Substitutions in an antibody Fv against 4a-hydroxytetrahydrobiopterin dehydratase

The target was a bacterial 4a-hydroxytetrahydrobiopterin dehydratase.

Target sequence: MEAMGSDGNAKIREWTLEGGHLVRTEEFTDFRAAMLWVNRVANLAEQRNHHPDIDIRWNRVTLKLMTHETGGLTERDWSWIQAAETQLVIDDR

Starting Fv, with its heavy chain (HC) and light chain (LC) each numbered sequentially: VH: QVQLVQSGAEVKKPGSSVKVSCKASGGNFRYHTFSWVRQAPGQGLEWMGGIIRIFGVTNYAQKFQGRVTITADESSAYMELSSLRSEDTAVYYCATYDIESPTLALTYWGQGTLVTVSS VL: DIQMTQSPSTLSASVGDRVTITCRASQNIDDFLAWYQQKPGKAPNLLIYKASNLQTGVPSRFSGSGSGTEFTLTISSLQPDDLATYYCQQLGYRKTFGQGTKVEVK

Co-folded model of the target and the binder:
Amino acid sequence: MEAMGSDGNAKIREWTLEGGHLVRTEEFTDFRAAMLWVNRVANLAEQRNHHPDIDIRWNRVTLKLMTHETGGLTERDWSWIQAAETQLVIDDR
Amino acid sequence: QVQLVQSGAEVKKPGSSVKVSCKASGGNFRYHTFSWVRQAPGQGLEWMGGIIRIFGVTNYAQKFQGRVTITADESSAYMELSSLRSEDTAVYYCATYDIESPTLALTYWGQGTLVTVSS
Amino acid sequence: DIQMTQSPSTLSASVGDRVTITCRASQNIDDFLAWYQQKPGKAPNLLIYKASNLQTGVPSRFSGSGSGTEFTLTISSLQPDDLATYYCQQLGYRKTFGQGTKVEVK
């Protein structure tokens, strides 16, 4: 049971507001670790039919999330971040 | 328990402004949204706008853009409506939810504030 | 903006009846829909969130279903305490309410 799940989750405090987007940046040991995480991001985005912008710079990944249909932040973004809390856990970096 | 207590009823003249307050207690409201919803006599609910407390970001219904201003501090939200008309006579509710809660819907409601606009 | 259309506008039923209220969105809202109950003279009260999840403290005779554009609130066995107006609200965009359904108990 992962209800209270993993420490270091993608909680709201791990996201900053930048240009109307929720922004989260993670740095990994190497490119392979980064890409493994990116594929998990992709799976979540497909499951929820809600897709962040994903920027990959070697071992650094930046996610930018918003609700494009409104040009702002909505319950879709909060629901996504809540799901990320368990599905995008970073155990090792 | 989370409680929202709103300021008292007001009588206003056309063309003036009103500011309604909503005091939240019984919880941590850092990650809450605060919405304002009004209801004219005999009519349905109408969402006016809201604020995301932690970011200070507002979103307004198109109908009220330019006339409504929503603000918040640590435990209160405020709604100011300007250029009042008689059709703005309504009960104004504040309502909130925690963006970290799976319940992403207006969970807690204030008691309502009657604003009457008459000449 | 997304338009939310409820039907019926008014409904009269007897205690024990199964009551169904429908809410239709003008475009896909996935499952970002809530149902509220409002009794005369009181603030609305949340019943259902995310289309089908029962809010804590709400009697189990209430249930919600649907996704996309068509949603249903069901009261399996109407009670006198269910005299109220019911509203759907779409979430995930700018939040709009349906026009309401007034339920009268015979």

Every structure and effect described here came from a computed prediction of the interface, and none was measured.

Design 1. Together, HC T33V, LC I29Y, LC Q55H and LC L91I were predicted to help binding. HC V33 brushed target W78, where threonine had made no lasting contact, while LC Y29 gave up a marginal contact with target R76. LC I91 lay against target E75 as leucine had, and LC position 55 stayed out of contact. Elsewhere, HC Y31 gained packing against target R13, and HC Y97 a hydrogen bond to target W78. The benefit may have been indirect, and no single substitution could be credited. All four were carried forward as the template, the best design so far.

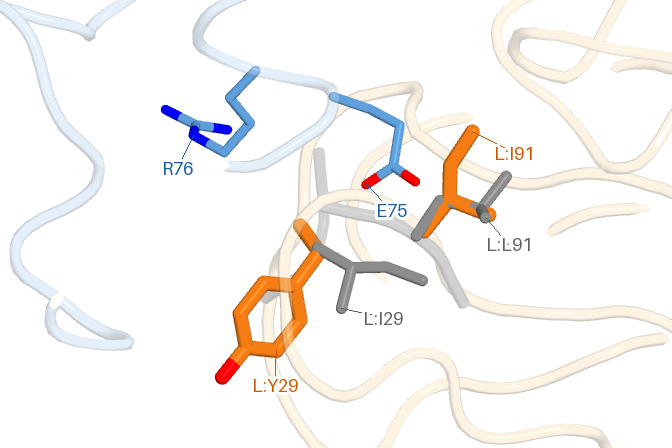
LC L91I and LC I29Y are shown with target E75 and R76, with old side chains gray, new ones orange and target residues blue. These views use one predicted model apiece and draw its polar contacts as dashes; the text follows the consensus of the predictions, so the two can differ.

Design 2. As a variant of the template, HC F55L was a far weaker predicted binder. Phenylalanine had rested against target L17, L22 and W78, whereas leucine kept only W78. The pose shifted, and HC I52 left target L73 and W78. Leucine, although hydrophobic, was probably too small to span this nonpolar patch.

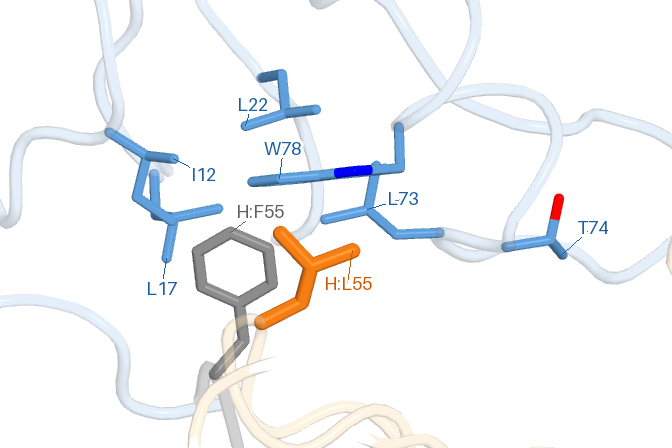
HC F55L is shown among target L17, L22, L73 and W78, with the old binder laid onto the new pose.

Design 3. With HC V57M, HC Y97H, HC I99R and LC Y93E, modelled association deteriorated sharply. In the template, HC Y97 had hydrogen-bonded to target E75 and W78, HC I99 had packed against target W78, and LC Y93 had engaged target E69 and R76. HC V57 had only grazed target L17. The variant could not be placed reliably, so its contacts were unknown. Putting charges at two packing positions was a plausible but unproven cause.

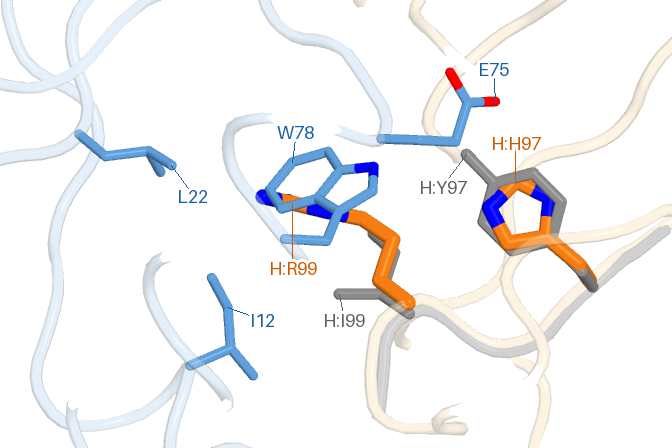
HC I99R and HC Y97H are shown near target I12, L22, E75 and W78, with the variant laid onto the template's pose.

Design 4. Taken alone, HC I99W was expected to bind far less tightly than the template. Tryptophan kept isoleucine's packing with target W78 and backbone hydrogen bond to target Q82, and also reached target I12 and I81. However, the pose moved, and HC Y31 and HC E100 lost their packing against target R13 and I12, respectively. The bulky ring may have made its extra contacts at the expense of the surrounding fit.

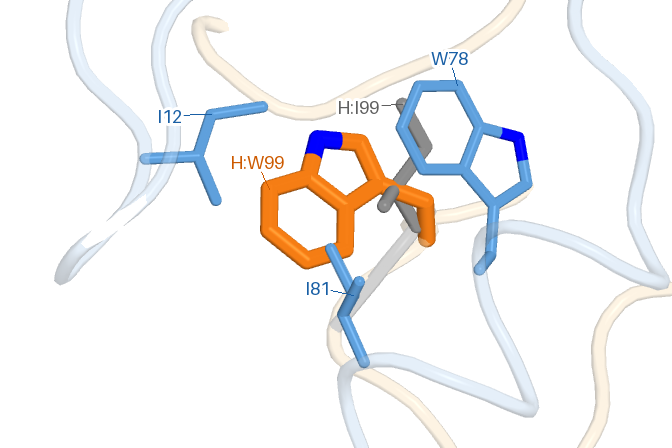
HC I99W is shown with target I12, W78 and I81, with the old binder laid onto the new pose.

Design 5. After HC S101E, the Fv was predicted to bind about as before. The hydrogen bond to target Q82 came from the backbone and survived, which probably explained the tolerance. LC Y29 gained contact with target E69 and R76 without evident benefit, and the template was kept.

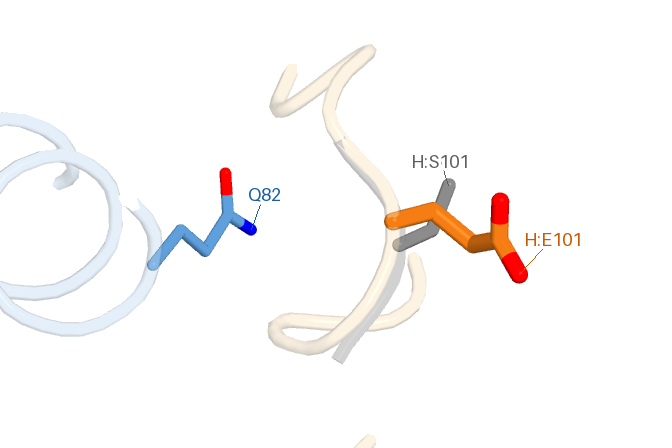
HC S101E is shown beside target Q82.

Design 6. The combination of HC Y31F, HC N59G, HC P102Q and LC F32W hurt predicted binding. Lacking the hydroxyl, HC F31 lost a hydrogen bond to target R13 and moved from target I12 and R13 to W78. HC G59 lost a faint contact with target L73, HC Q102 gained a hydrogen bond to target Q82, and LC W32 kept phenylalanine's partners, target E75, R76 and S79. The pose shifted, drawing HC I52 off target L73 and W78 and HC F55 off target L17. That disturbed packing may have outweighed the new bond, though the responsible substitution was not isolated.

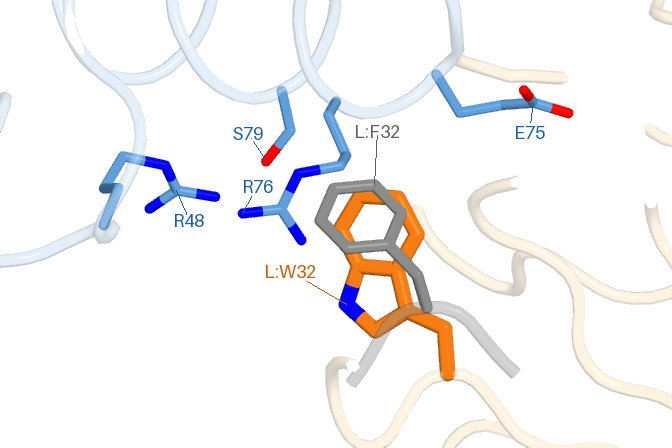
LC F32W is shown with target R48, E75, R76 and S79.

Design 7. The LC R94K variant was, by prediction, about as effective a binder as the template. Arginine had only skimmed target E69 and T70, and lysine made no persistent contact, suggesting a peripheral position. The substitution was not retained.

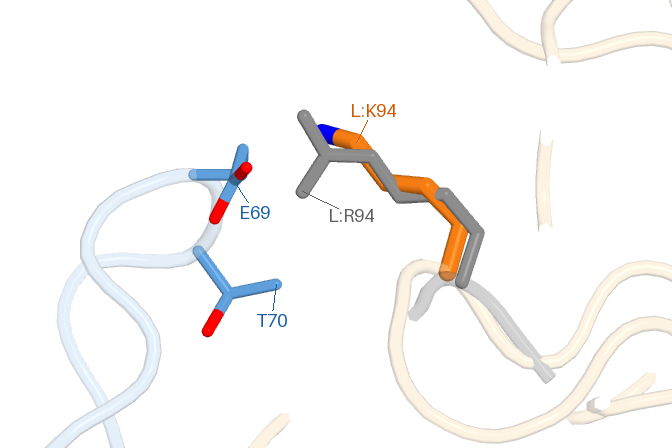
LC R94K is shown near target E69 and T70.

Design 8. With LC K95I, computed association worsened greatly. Isoleucine still lay against target E75 but could not replace lysine's salt bridge to it. The pose also shifted, and LC D30 lost its salt bridge with target R76. Depriving the target carboxylate of its positive partner was the likely cost.

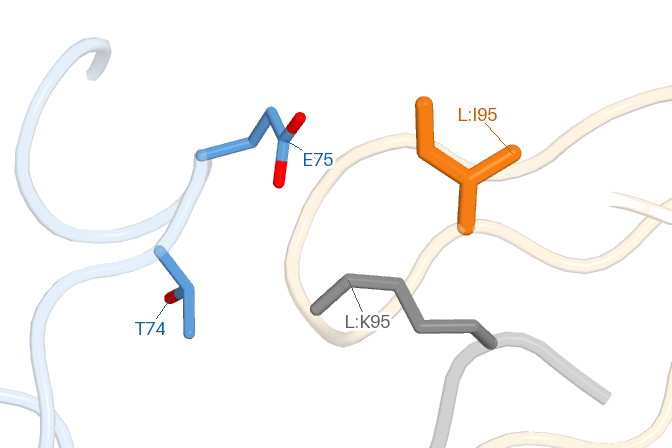
LC K95I is shown with target T74 and E75.

Design 9. Taken together, HC Y97K, HC S101T, HC L104F and LC F32I gave a variant expected to bind far less tightly than the template. HC K97 formed a salt bridge with target E75 but lost tyrosine's hydrogen bonds and packing with target E75 and W78. HC F104 kept only target S79, losing E75 and W78. In the shifted pose, HC T101 no longer held target Q82, and LC I32 lost the ring's contacts with target E75, R76 and S79. A new charge pair apparently could not repay such broad losses along the target helix.

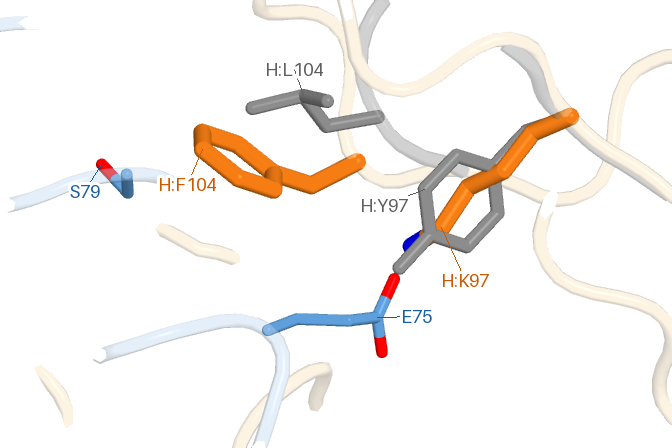
HC L104F and HC Y97K are shown with target E75 and S79, with the old binder laid onto the new pose.

Design 10. After HC I52L, predicted binding stayed much the same. Leucine kept target W78 but lost L73. As the pose adjusted, HC Y97 lost its hydrogen bond to target W78, while HC I54 gained target A10 and I12 and HC F55 gained target A10. These changes may have balanced out, and the template stood.

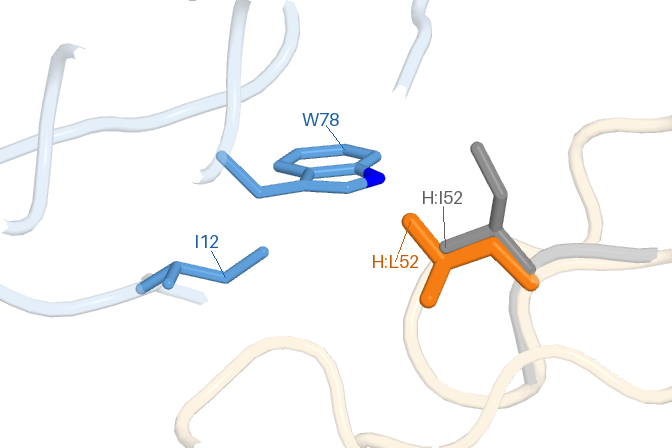
HC I52L is shown with target I12 and W78, with the old binder laid onto the new pose.

Design 11. Binding was computed for HC E100L, which helped greatly. Glutamate had packed against target I12 and formed a salt bridge with target R13, whereas leucine only lightly touched target I12, R13 and Q82. Its own contacts therefore did not explain the gain. Nearby, however, HC I54 gained packing with target I12, and HC F55 with target A10 and I12. Removing a charge that was costly to strip of water may have let these nonpolar surfaces close together. This design became the template.

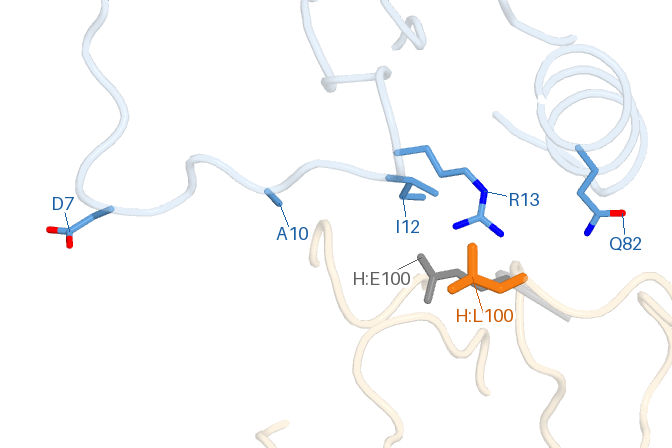
HC E100L is shown with target A10, I12, R13 and Q82.

Design 12. As a variant of the new template, LC D30E was a roughly equal predicted binder. The longer side chain traded a salt bridge with target R76 for a hydrogen bond to target N49. One polar contact seemed able to stand in for the other, and aspartate was kept.

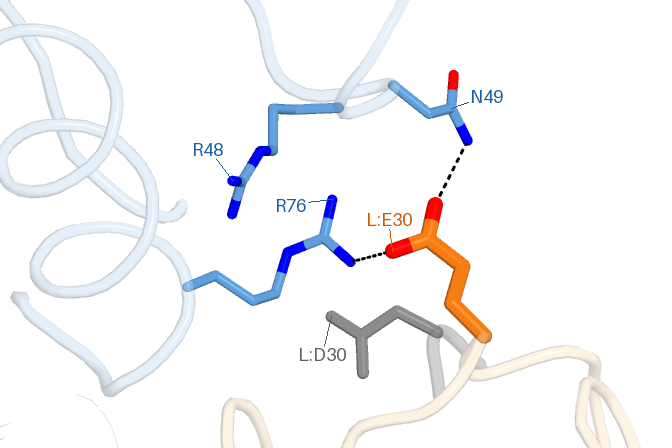
LC D30E is shown with target R48, N49 and R76.

Design 13. With HC F55V, modelled association fell steeply. In this template the ring had reached target A10, I12, L17, L22 and L73, but valine retained only L17, and HC I54 lost target I12. As with leucine in design 2, a smaller aliphatic side chain appeared unable to cover the patch.

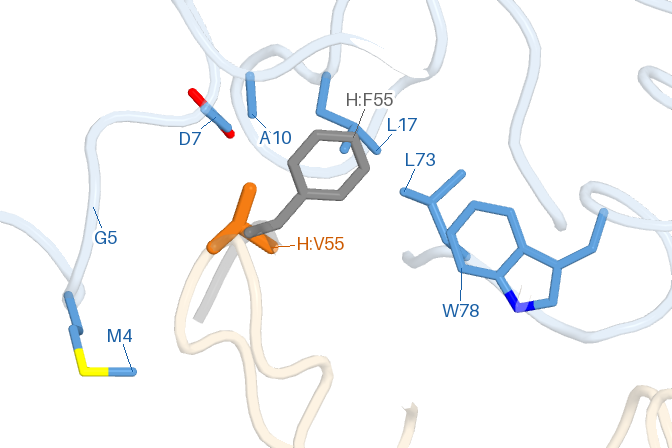
HC F55V is shown with target A10, L17, L73 and W78.

Design 14. On its own, LC K95F was expected to bind less tightly than the template. The salt bridge with target E75 disappeared, and phenylalanine found no stable contact. Together with design 8, this suggested that the position needed its charge.

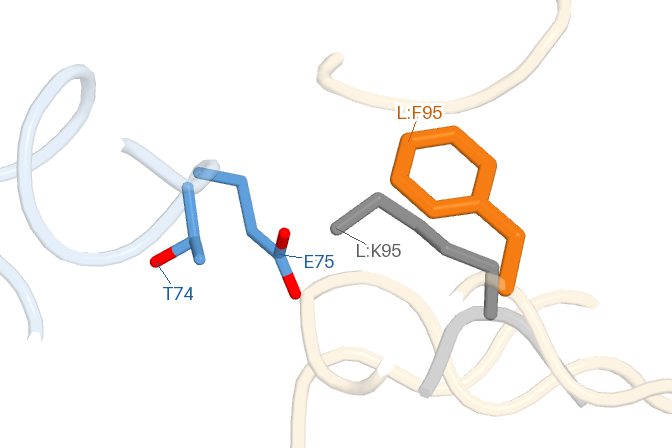
LC K95F is shown with target T74 and E75.

Design 15. After HC I54V, HC Y97F, HC I99L and HC L100D, the Fv was predicted to bind much more loosely. HC V54 only grazed target A10 and K11, where isoleucine had packed against A10 and I12. HC F97 still lay against target E75 but lost the hydrogen bonds to target E75 and W78. HC L99 preserved isoleucine's contacts, and HC D100 restored a salt bridge with target R13. The missing hydroxyl, reduced packing and returning acid could each have contributed.

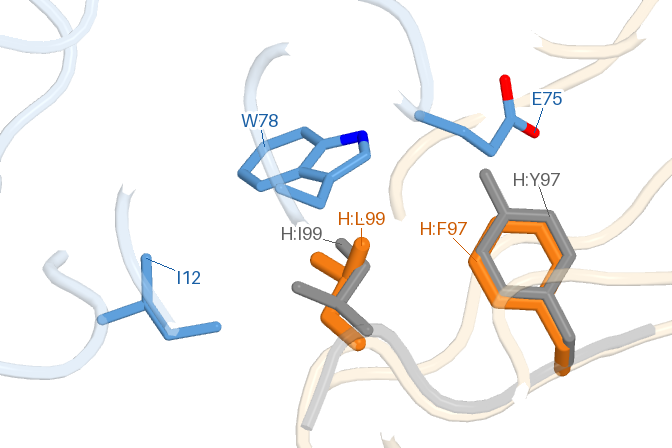
HC I99L and HC Y97F are shown with target I12, E75 and W78.

The best design overall was design 11, carrying HC T33V, HC E100L, LC I29Y, LC Q55H and LC L91I. It was predicted to bind far better than the starting Fv, with a confidently modelled interface.

Final sequence: VH: QVQLVQSGAEVKKPGSSVKVSCKASGGNFRYHVFSWVRQAPGQGLEWMGGIIRIFGVTNYAQKFQGRVTITADESSAYMELSSLRSEDTAVYYCATYDILSPTLALTYWGQGTLVTVSS VL: DIQMTQSPSTLSASVGDRVTITCRASQNYDDFLAWYQQKPGKAPNLLIYKASNLHTGVPSRFSGSGSGTEFTLTISSLQPDDLATYYCQQIGYRKTFGQGTKVEVK

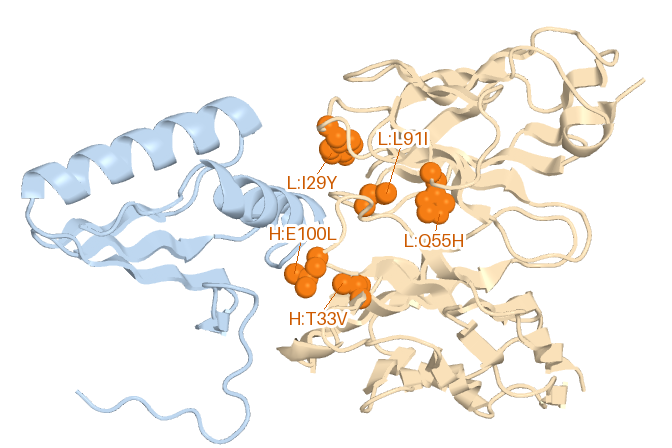
The whole final complex is shown with the target pale blue, the binder pale orange and side chains that differ from the start as orange spheres.

The predictions favored a binder that covered the target's nonpolar patch of A10, I12, L17, L22, L73 and W78, using phenylalanine at HC 55 and medium-sized aliphatic side chains at HC 52, 54 and 99. At HC 100 they preferred leucine to glutamate, despite the lost salt bridge. Around target E75 they favored a positive lysine at LC 95 and, on evidence from combined substitutions only, a hydrogen-bonding tyrosine at HC 97, with HC L104 and LC F32 packed along the helix. They tolerated the single changes tried at HC 52, HC 101, LC 30 and LC 94. They argued against shrinking HC F55, putting tryptophan at HC 99, returning an acid to HC 100 or making LC 95 hydrophobic.